Designing a minibinder for small glutamine rich tetratricopeptide repeat co-chaperone beta

The target, from Actinopterygii (ray-finned fishes): MAVEKRLGFAIVQFLRDQTHRSALNSDEQENLEVAIQCLETTFKISSSDCHLAVSQPLREIFLNALLKNDNLTVPETSPSPEDIERAEQLKNEGNNHMKEENYRCAVECYTKAIDLDLRNAVYYCNRAAAHSKLGNYTEATGDCERAIGIDPTYSKAYGRMGFTEEEVSQSSAVTRFLSILLPRHQEHQKHRVKP

The starting binder: PSLPEQIAALQREKRAYYRQITTTMAQLTDVSDRIEDYGKSDSPEAKRMIAMLDVRFSALVKRLLALDAIARRLVGQIADLMFELYNLN

Predicted structure:
């Protein structure tokens, strides 16, 4: 039940993202909006379900599945020269945000670059760097895996992934430990004195 | 030293602090367990021991938080050097 509704929510989000792409004419955008409304009605998806959002776009999840399956070929569709140029501009904007320590903005820029050029390992590795600065180590490790899946010789991604994998558990270990130990200690202090 | 060498040195330093964090966590667990065991008795000796262990518990929490702050700073430094090394261009 939860899995099917989460998938439905992810499908609606994917379709909603497509309505914002410049490749659709107005009739196609309207048709897509109608399809979204039908799916929301059928699966009873509303704004109260925003907690069902997955942490990464469905397109990226699907790409990861294709890359891990040796028997599947990735579609030949290539980004247009215009899309590649815009993606590179967005990468450069993200890099400037990194230098200004605007890491959330950097993530957004790299995500838009990925939307235009889905198979560029550099964009994923750059987004991993931004996530690392935000302490989002699970997301950073995932982006490194995607970069490696796209280009297995991309040595930068392996070094970054080793670092971020270690931090997935280590960066929160003290916080998790104290969240358990301090209440136990406080309860002991409350009960110390009596028969 | 090269950027990879600097990153490797910071990684080793960070991991040394993670080992100290692990040791301090074990000490806190032991102190917490001993406080609980002594709490089963009403004797004056048990009460004195708990008072001493409460002081040690607080000191170990303070040490754990200090070690964590150092480790987090090293993580930030490593992330900065990796950014410089990997050239986001």
């Amino acid at each position: 039940m939860a899995v099917e509704k989460r998938l439905g929510f992810a499908i609606v989000q994917f379709l909603r993202d497509q309505t914002h792409r410049s490749a659709l004419n107005s009739d196609e955008q309207e048709n897509l909006e109608v399809a979204i409304q039908c799916l929301e009605t059928t699966f009873k998806i509303s704004s109260s379900d925003c907690h069902l959002a997955v942490s990464q776009p469905l397109r990226e999840i699907f790409l990861n599945a294709l890359l891990k399956n040796d028997n599947l070929t990735v579609p030949e569709t290539s980004p247009s020269p215009e899309d590649i140029e815009r993606a590179e501009q967005l990468k450069n904007e993200g890099n400037n945000h990194m230098k200004e320590e605007n890491y959330r903005c950097a993530v957004e820029c790299y995500t838009k670059a990925i939307d235009l050029d889905l198979r560029n390992a550099v964009y994923y590795c750059n987004r991993a760097a931004a996530h690392s600065k935000l302490g989002n180590y699970t997301e950073a490790t995932g982006d490194c895996e995607r970069a490696i899946g796209i280009d297995p010789t991309y040595s930068k991604a392996y070094g970054r992934m080793g670092f971020t994998e270690e931090e997935v558990s280590q960066s929160s270990a003290v916080t998790r430990f104290l969240s358990i130990l301090l209440p136990r200690h406080q309860e002991h202090q409350k009960h110390r004195v009596k028969p | 030293p090269s950027l990879p060498e600097q990153i490797a040195a910071l990684q080793r330093e960070k991991r040394a602090y993670y080992r100290q964090i692990t040791t301090t966590m074990a000490q806190l667990t032991d102190v917490s367990d001993r406080i609980e065991d002594y709490g089963k008795s009403d004797s004056p000796e048990a009460k004195r021991m708990i008072a001493m262990l409460d002081v040690r518990f607080s000191a170990l929490v303070k040490r754990l938080l200090a070690l964590d702050a150092i480790a987090r700073r090293l993580v930030g430094q490593i992330a900065d050097l990796m950014f410089e090394l990997y050239n986001l261009n």

All structures and changes in binding described here are predictions, not measurements.

1. What does L28V+D33Q+I35W, in the binder's first helix, do to the starting design? Result: The mutant is predicted to bind better and becomes the best design so far. I35 touched only the target's H188, whereas the broad ring of W35 also reaches H185, Q189 and R192. V28 keeps the contacts with target F177 and L181, Q33 gives up a salt bridge to target R184, and binder V61 gains contact with target L178. No substitution can be credited alone.

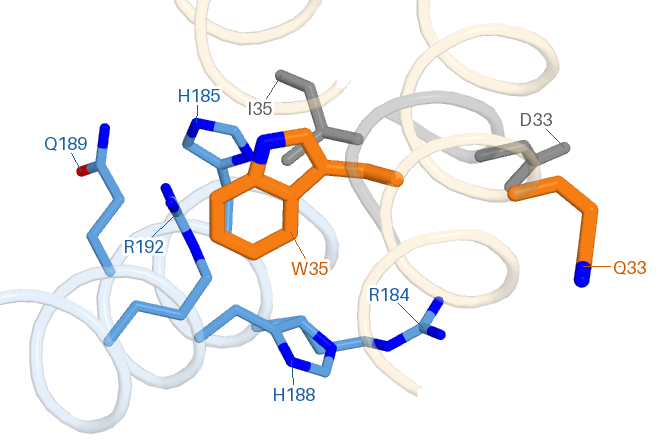
I35W and D33Q near target R184, H185, H188, Q189 and R192, with old side chains gray, new ones orange and target residues blue. In every panel, a dashed line is a polar contact in that particular model; the text goes by what most predictions agree on, which may be fewer bonds.

2. How does V28H, in the first helix, compare with the best design so far? Result: Computed binding drops sharply, and the mutant has no reliable pose. Valine lay against the target's F177 and L181, a nonpolar patch that probably suits a polar histidine ring poorly. V28 stays.

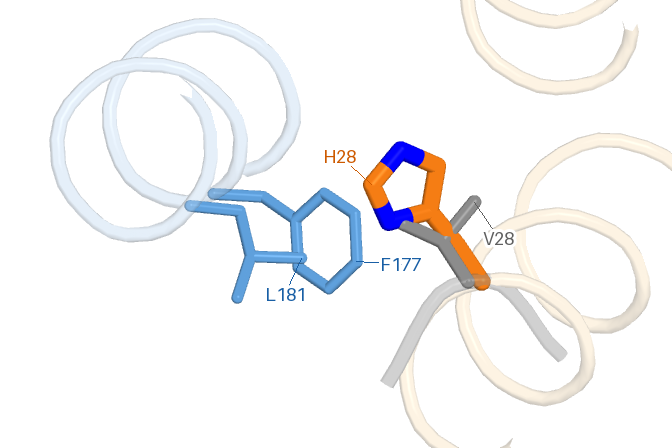
V28H beside target F177 and L181.

3. What follows from I78S in the second helix? Result: The calculation strongly disfavors it and cannot place the binder with confidence. I78, which is kept, packs against the target's F163. Small, polar serine would presumably leave that aromatic ring poorly covered.

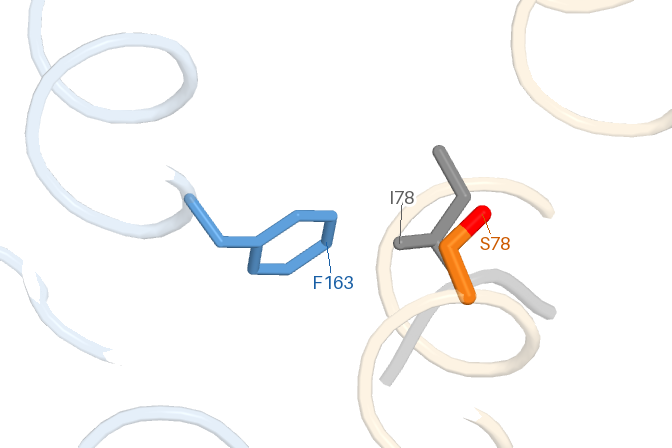
I78S beside target F163.

4. Does Q11N, in the first helix, change predicted binding? Result: Hardly at all, so Q11 remains. Glutamine only grazed the target's F163 and E166, and the shorter asparagine makes no lasting contact. This position seems to contribute little.

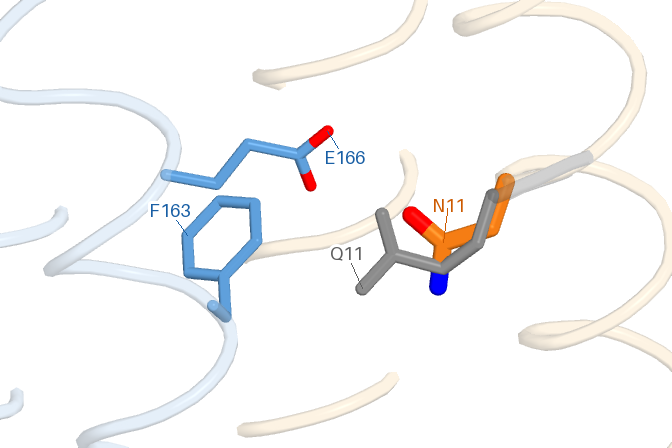
Q11N near target F163 and E166.

5. What is the effect of F83D in the second helix? Result: It is predicted to stabilize the complex and is carried forward. Phenylalanine rested on the target's M98, while aspartate forms salt bridges with target K133 and R160. Matching these positive charges appears to be worth more than the nonpolar packing given up, even though binder F57 and Y86 also lose contact with target L181 and G159, respectively.

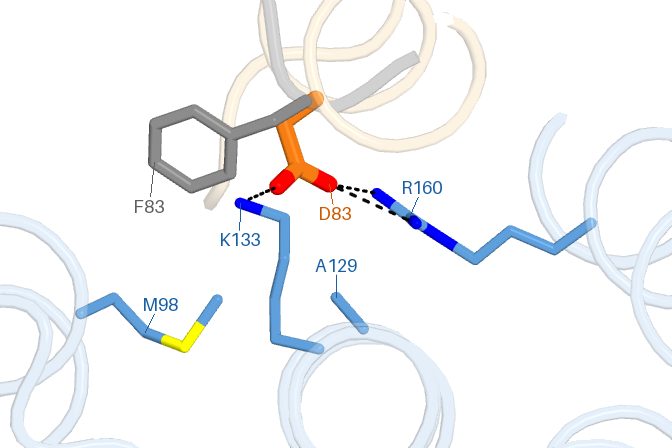
F83D among target M98, A129, K133 and R160.

6. How does N87P+N89D, in the binder's terminal loop, fare? Result: Computed binding is about the same, and neither substitution is kept. P87 makes a backbone hydrogen bond to the target's K156, which N87 only brushed. D89 retains the backbone bond to target K91 and adds packing on V122, a hydrogen bond to Y154 and a salt bridge to K156. These gains may be offset by binder D54 and R72 losing their salt bridges to target R192 and E167.

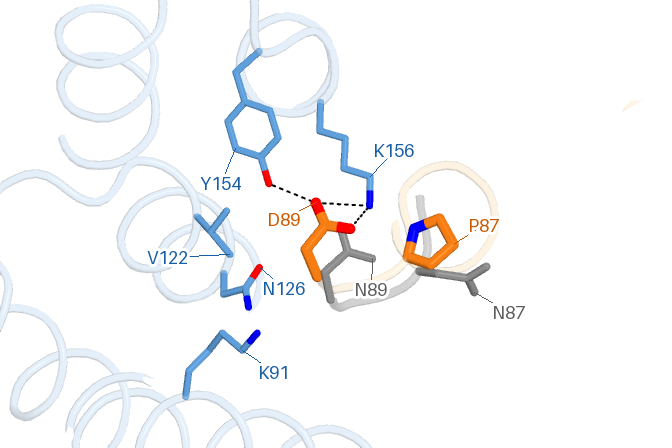
N87P and N89D near target K91, V122, N126, Y154 and K156.

7. What does D68H do in the second helix? Result: This mutant is predicted to bind far worse, and no dependable pose emerges. D68 sits against the target's V174 and is retained. Histidine changes both size and charge, but that contact alone does not explain so large a loss.

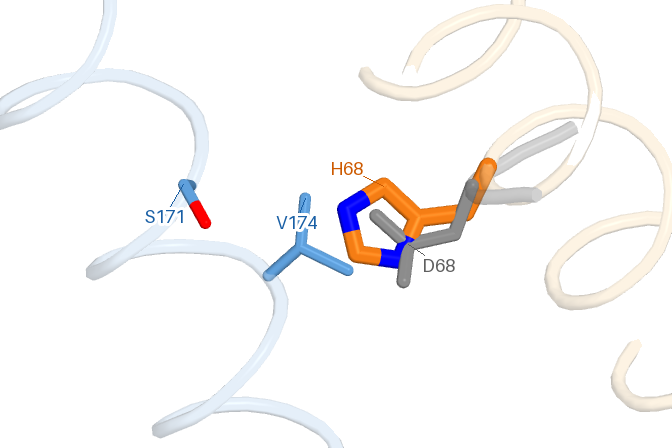
D68H near target S171 and V174.

8. Does M82L, in the second helix, make a difference? Result: The calculation shows no clear preference, and M82 stays. Leucine packs on the target's F163 just as methionine does, suggesting that either medium-sized nonpolar side chain can serve here.

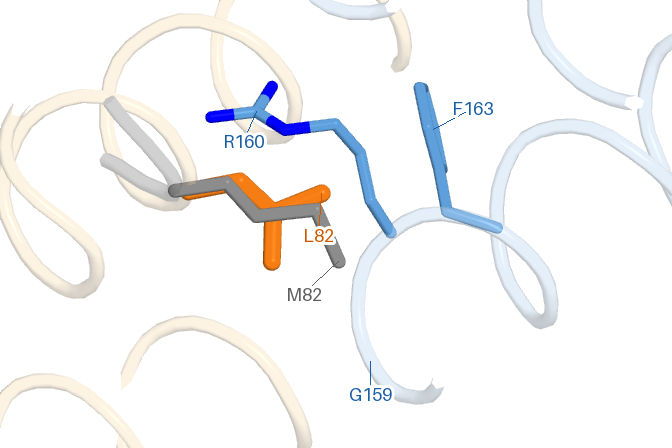
M82L near target G159, R160 and F163.

9. What happens with D68H+A79I, both in the second helix? Result: Computed binding falls steeply, and the pair is dropped. H68 now touches the target's L178 as well as V174, and I79 adds target S132 and Y137 to alanine's contacts with K133 and F163. Meanwhile, binder Y18, I21 and V28 lose packing on target E167, V174 and L181, respectively, hinting that the extra bulk shifts the first helix. D68H was already disfavored alone, so the effect of A79I is unclear.

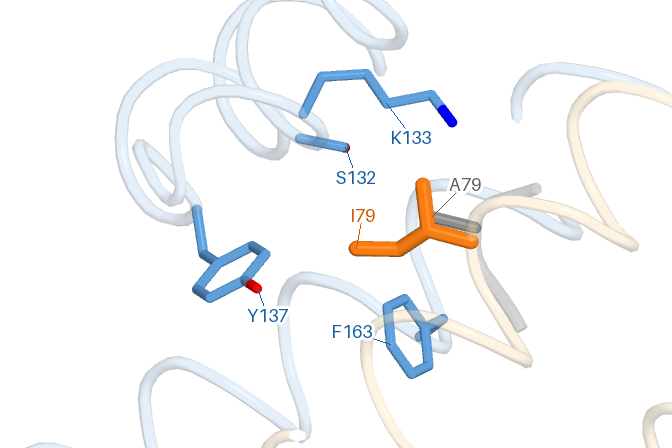
A79I among target S132, K133, Y137 and F163.

10. How does W35I+G39S, in the first helix, compare? Result: Predicted binding is essentially level, so W35 and G39 remain. Tryptophan packed on the target's H188 in the best design so far, whereas isoleucine only skims H185 and R192. Neither glycine nor serine at 39 holds a contact. The tie cautions against crediting tryptophan alone for the first mutant's gain.

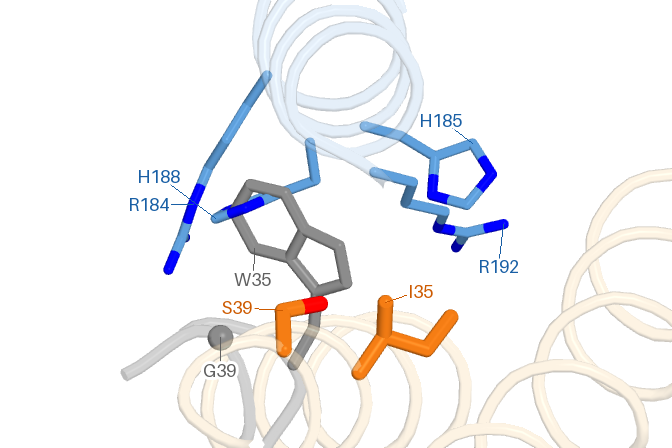
W35I and G39S near target R184, H185, H188 and R192.

11. What comes of R72Q+Y86D in the second helix? Result: The calculation favors this mutant, which becomes the best design so far. Y86 met the target's K156 through packing and a backbone hydrogen bond, while D86 forms salt bridges with K156 and R160. Binder M82 also gains packing and a backbone hydrogen bond with R160. Q72 gives up arginine's salt bridge to target E167 and scarcely reaches S171. Another acid facing the basic patch is a plausible cause, though neither substitution is tested alone.

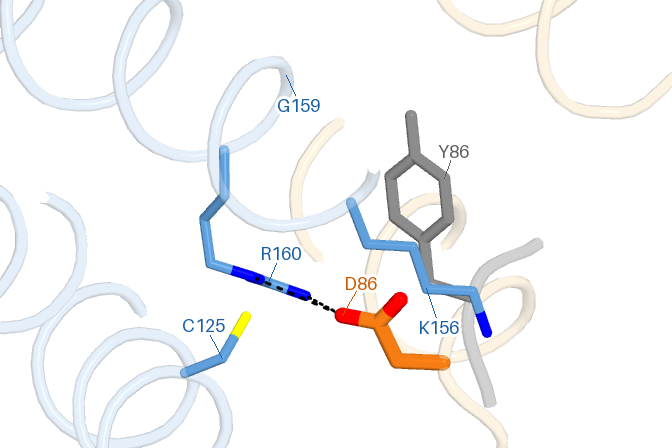
Y86D near target C125, K156, G159 and R160.

12. What does K14G+Y18S+L85I, spanning both helices, do? Result: It is predicted to destabilize the complex greatly, leaves the pose uncertain and is not adopted. K14 formed salt bridges with the target's E166 and E167, and Y18 hydrogen-bonded to E167 while packing on it and Q170. Glycine and serine are unlikely to replace those interactions. L85 bonded to target K156 through its backbone, and the share of each substitution is unknown.

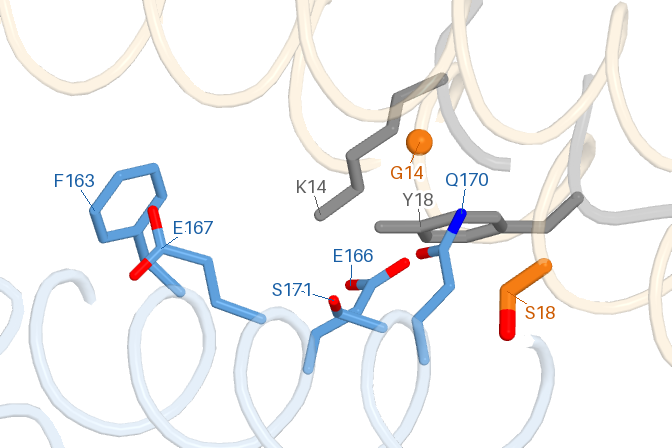
K14G and Y18S near target F163, E166, E167, Q170 and S171.

13. How does I50E+V61A+D86E, all in the second helix, fare? Result: The mutant is predicted to bind much worse, has no trustworthy pose and is set aside. I50 made only glancing contact with the target's R192. Alanine at 61 may lose valine's packing on target L178, and the longer glutamate at 86 may fit K156 and R160 less well, but these effects cannot be separated.

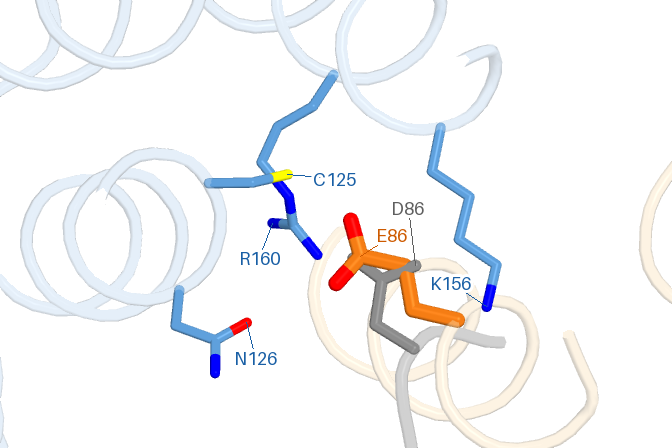
D86E laid onto the earlier design's pose, near target C125, N126, K156 and R160.

14. What is the effect of F57H in the second helix? Result: Computed binding goes down, and F57 stays. Phenylalanine packs on the target's L182 and H185, but histidine keeps only H185. The smaller, more polar ring is probably a poorer partner for leucine. Farther away, binder D86 loses its salt bridge to target K156.

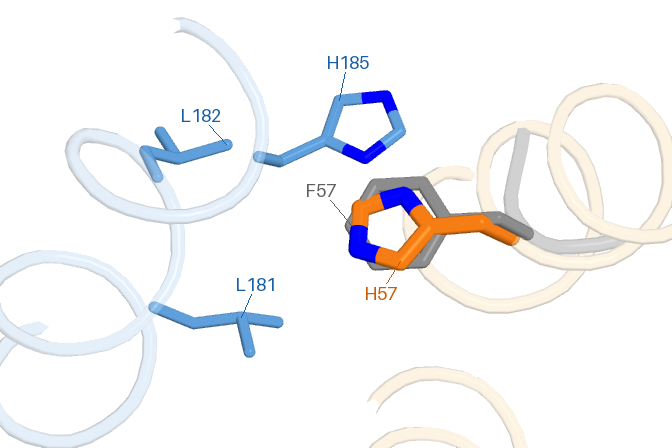
F57H near target L181, L182 and H185.

15. What follows from S32W+V75W+D86E, spread over both helices? Result: The combination is heavily disfavored by the calculation, which settles on no convincing pose, and it is discarded. S32 lay at the edge of the target's L181, V75 packed on F163 and E167, and D86 paired with K156 and R160. Bulky tryptophans could crowd the interface, although D86E also appears in the disfavored mutant 13 and may contribute.

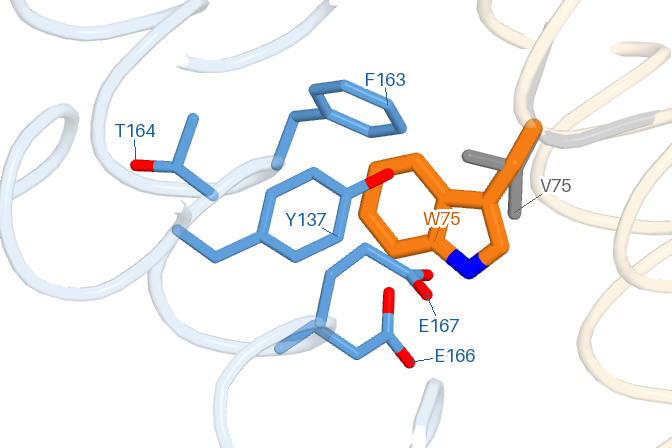
V75W laid onto the earlier design's pose, near target Y137, F163, T164, E166 and E167.

16. What does K14R do in the first helix? Result: Predicted binding is far worse, so K14 is kept. Arginine preserves the salt bridges to the target's E166 and E167 and adds packing on F163, so its own contacts do not explain the drop. Binder A79 loses contact with target K133 and F163, and D86 loses its salt bridge to K156, suggesting that the larger group disturbs the second helix's fit.

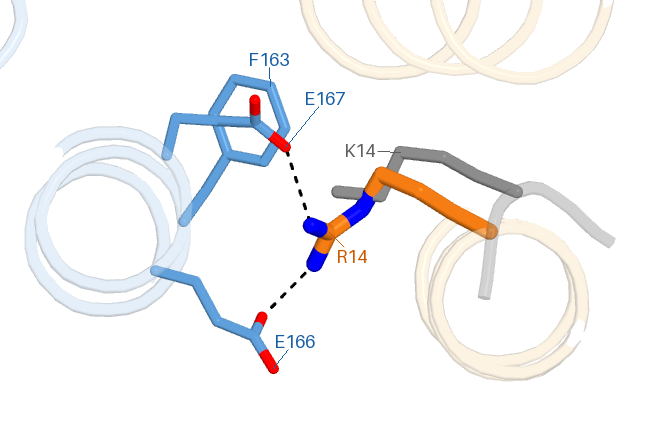
K14R near target F163, E166 and E167.

17. How does I78V+D86N+L88N, in the second helix and terminal loop, compare? Result: The calculation predicts a large loss of binding and gives no reliable pose, so nothing is carried forward. Valine shortens the side chain that covered the target's F163, N86 lacks the charge that paired with K156 and R160, and N88 puts a polar group where leucine packed on N95, M98 and N126. Any of these could be responsible.

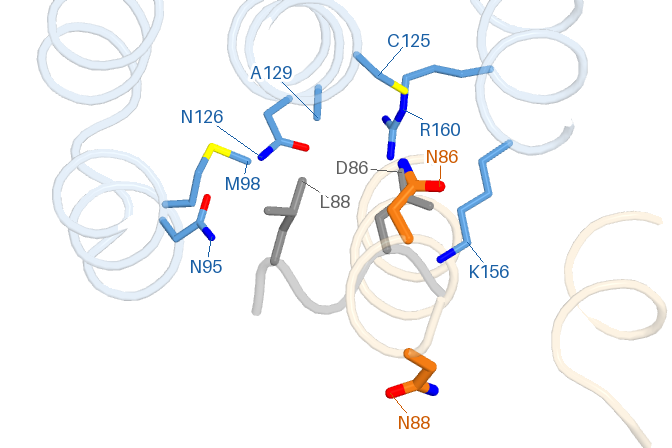
D86N and L88N laid onto the earlier design's pose, near target N95, M98, C125, N126, A129, K156 and R160.

18. What happens with D54E+D80E+L88M, in the second helix and terminal loop? Result: The mutant is predicted to destabilize the complex substantially and is not kept. E54 hydrogen-bonds to the target's H185 and Q189, which aspartate hardly reached. However, E80 loses the salt bridge to target K133, M88 keeps N126 but trades N95 and M98 for A129, and binder D86 loses its salt bridge to K156. Together, these losses seem to outweigh the new bonds.

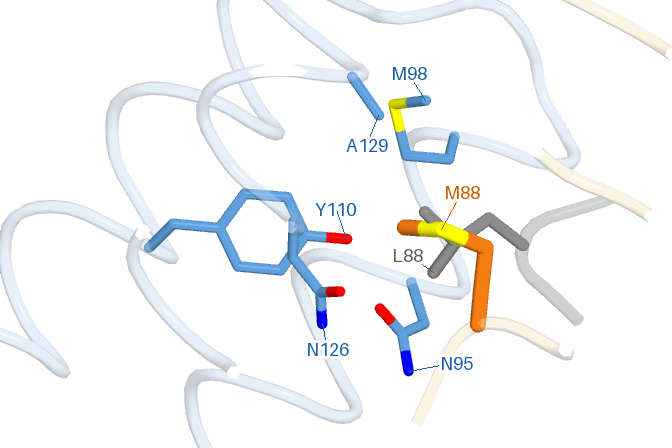
L88M among target N95, M98, Y110, N126 and A129.

The best design overall is mutant 11, which carries L28V+D33Q+I35W+R72Q+F83D+Y86D. It has a confidently modelled interface and is predicted to bind far better than the starting design.

Its sequence: PSLPEQIAALQREKRAYYRQITTTMAQVTDVSQRWEDYGKSDSPEAKRMIAMLDVRFSALVKRLLALDAIAQRLVGQIADLMDELDNLN

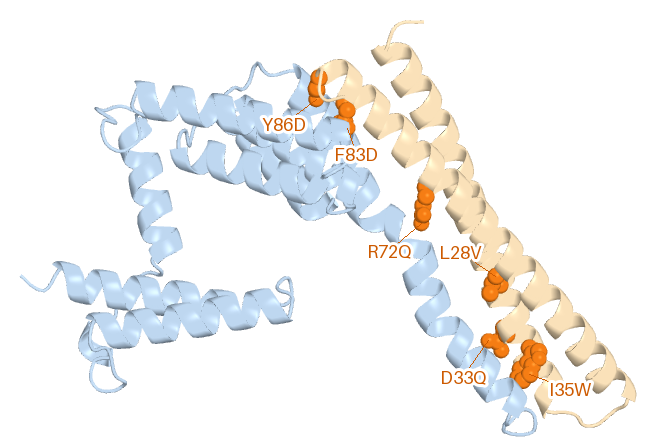
The final complex, with the target pale blue, the binder pale orange and side chains that differ from the start shown as orange spheres.

The predictions favor a binder that pairs nonpolar packing with matched charges. Binder V28, F57, V61, L64 and L65 cover the target's stretch of V174, F177, L178, L181 and L182, while V75, I78, A79 and M82 gather around target F163, with leucine also tolerated at 82. Aspartates at binder positions 80, 83 and 86 meet the target's basic K133, K156 and R160, with the clearest evidence at 83. Binder K14, R15 and Y18 engage the acidic E166 and E167, and L88 rests on target N95, M98 and N126. Binder positions 11 and 35 appear more forgiving.

The calculations argue against histidine at binder positions 28, 57 and 68, serine at 78 and arginine at 14. Lengthening the aspartates at 80 or 86, or putting tryptophan at 32 or 75, is disfavored too, but only on the evidence of combined substitutions. Added contacts do not reliably improve predicted binding when existing ones are lost elsewhere.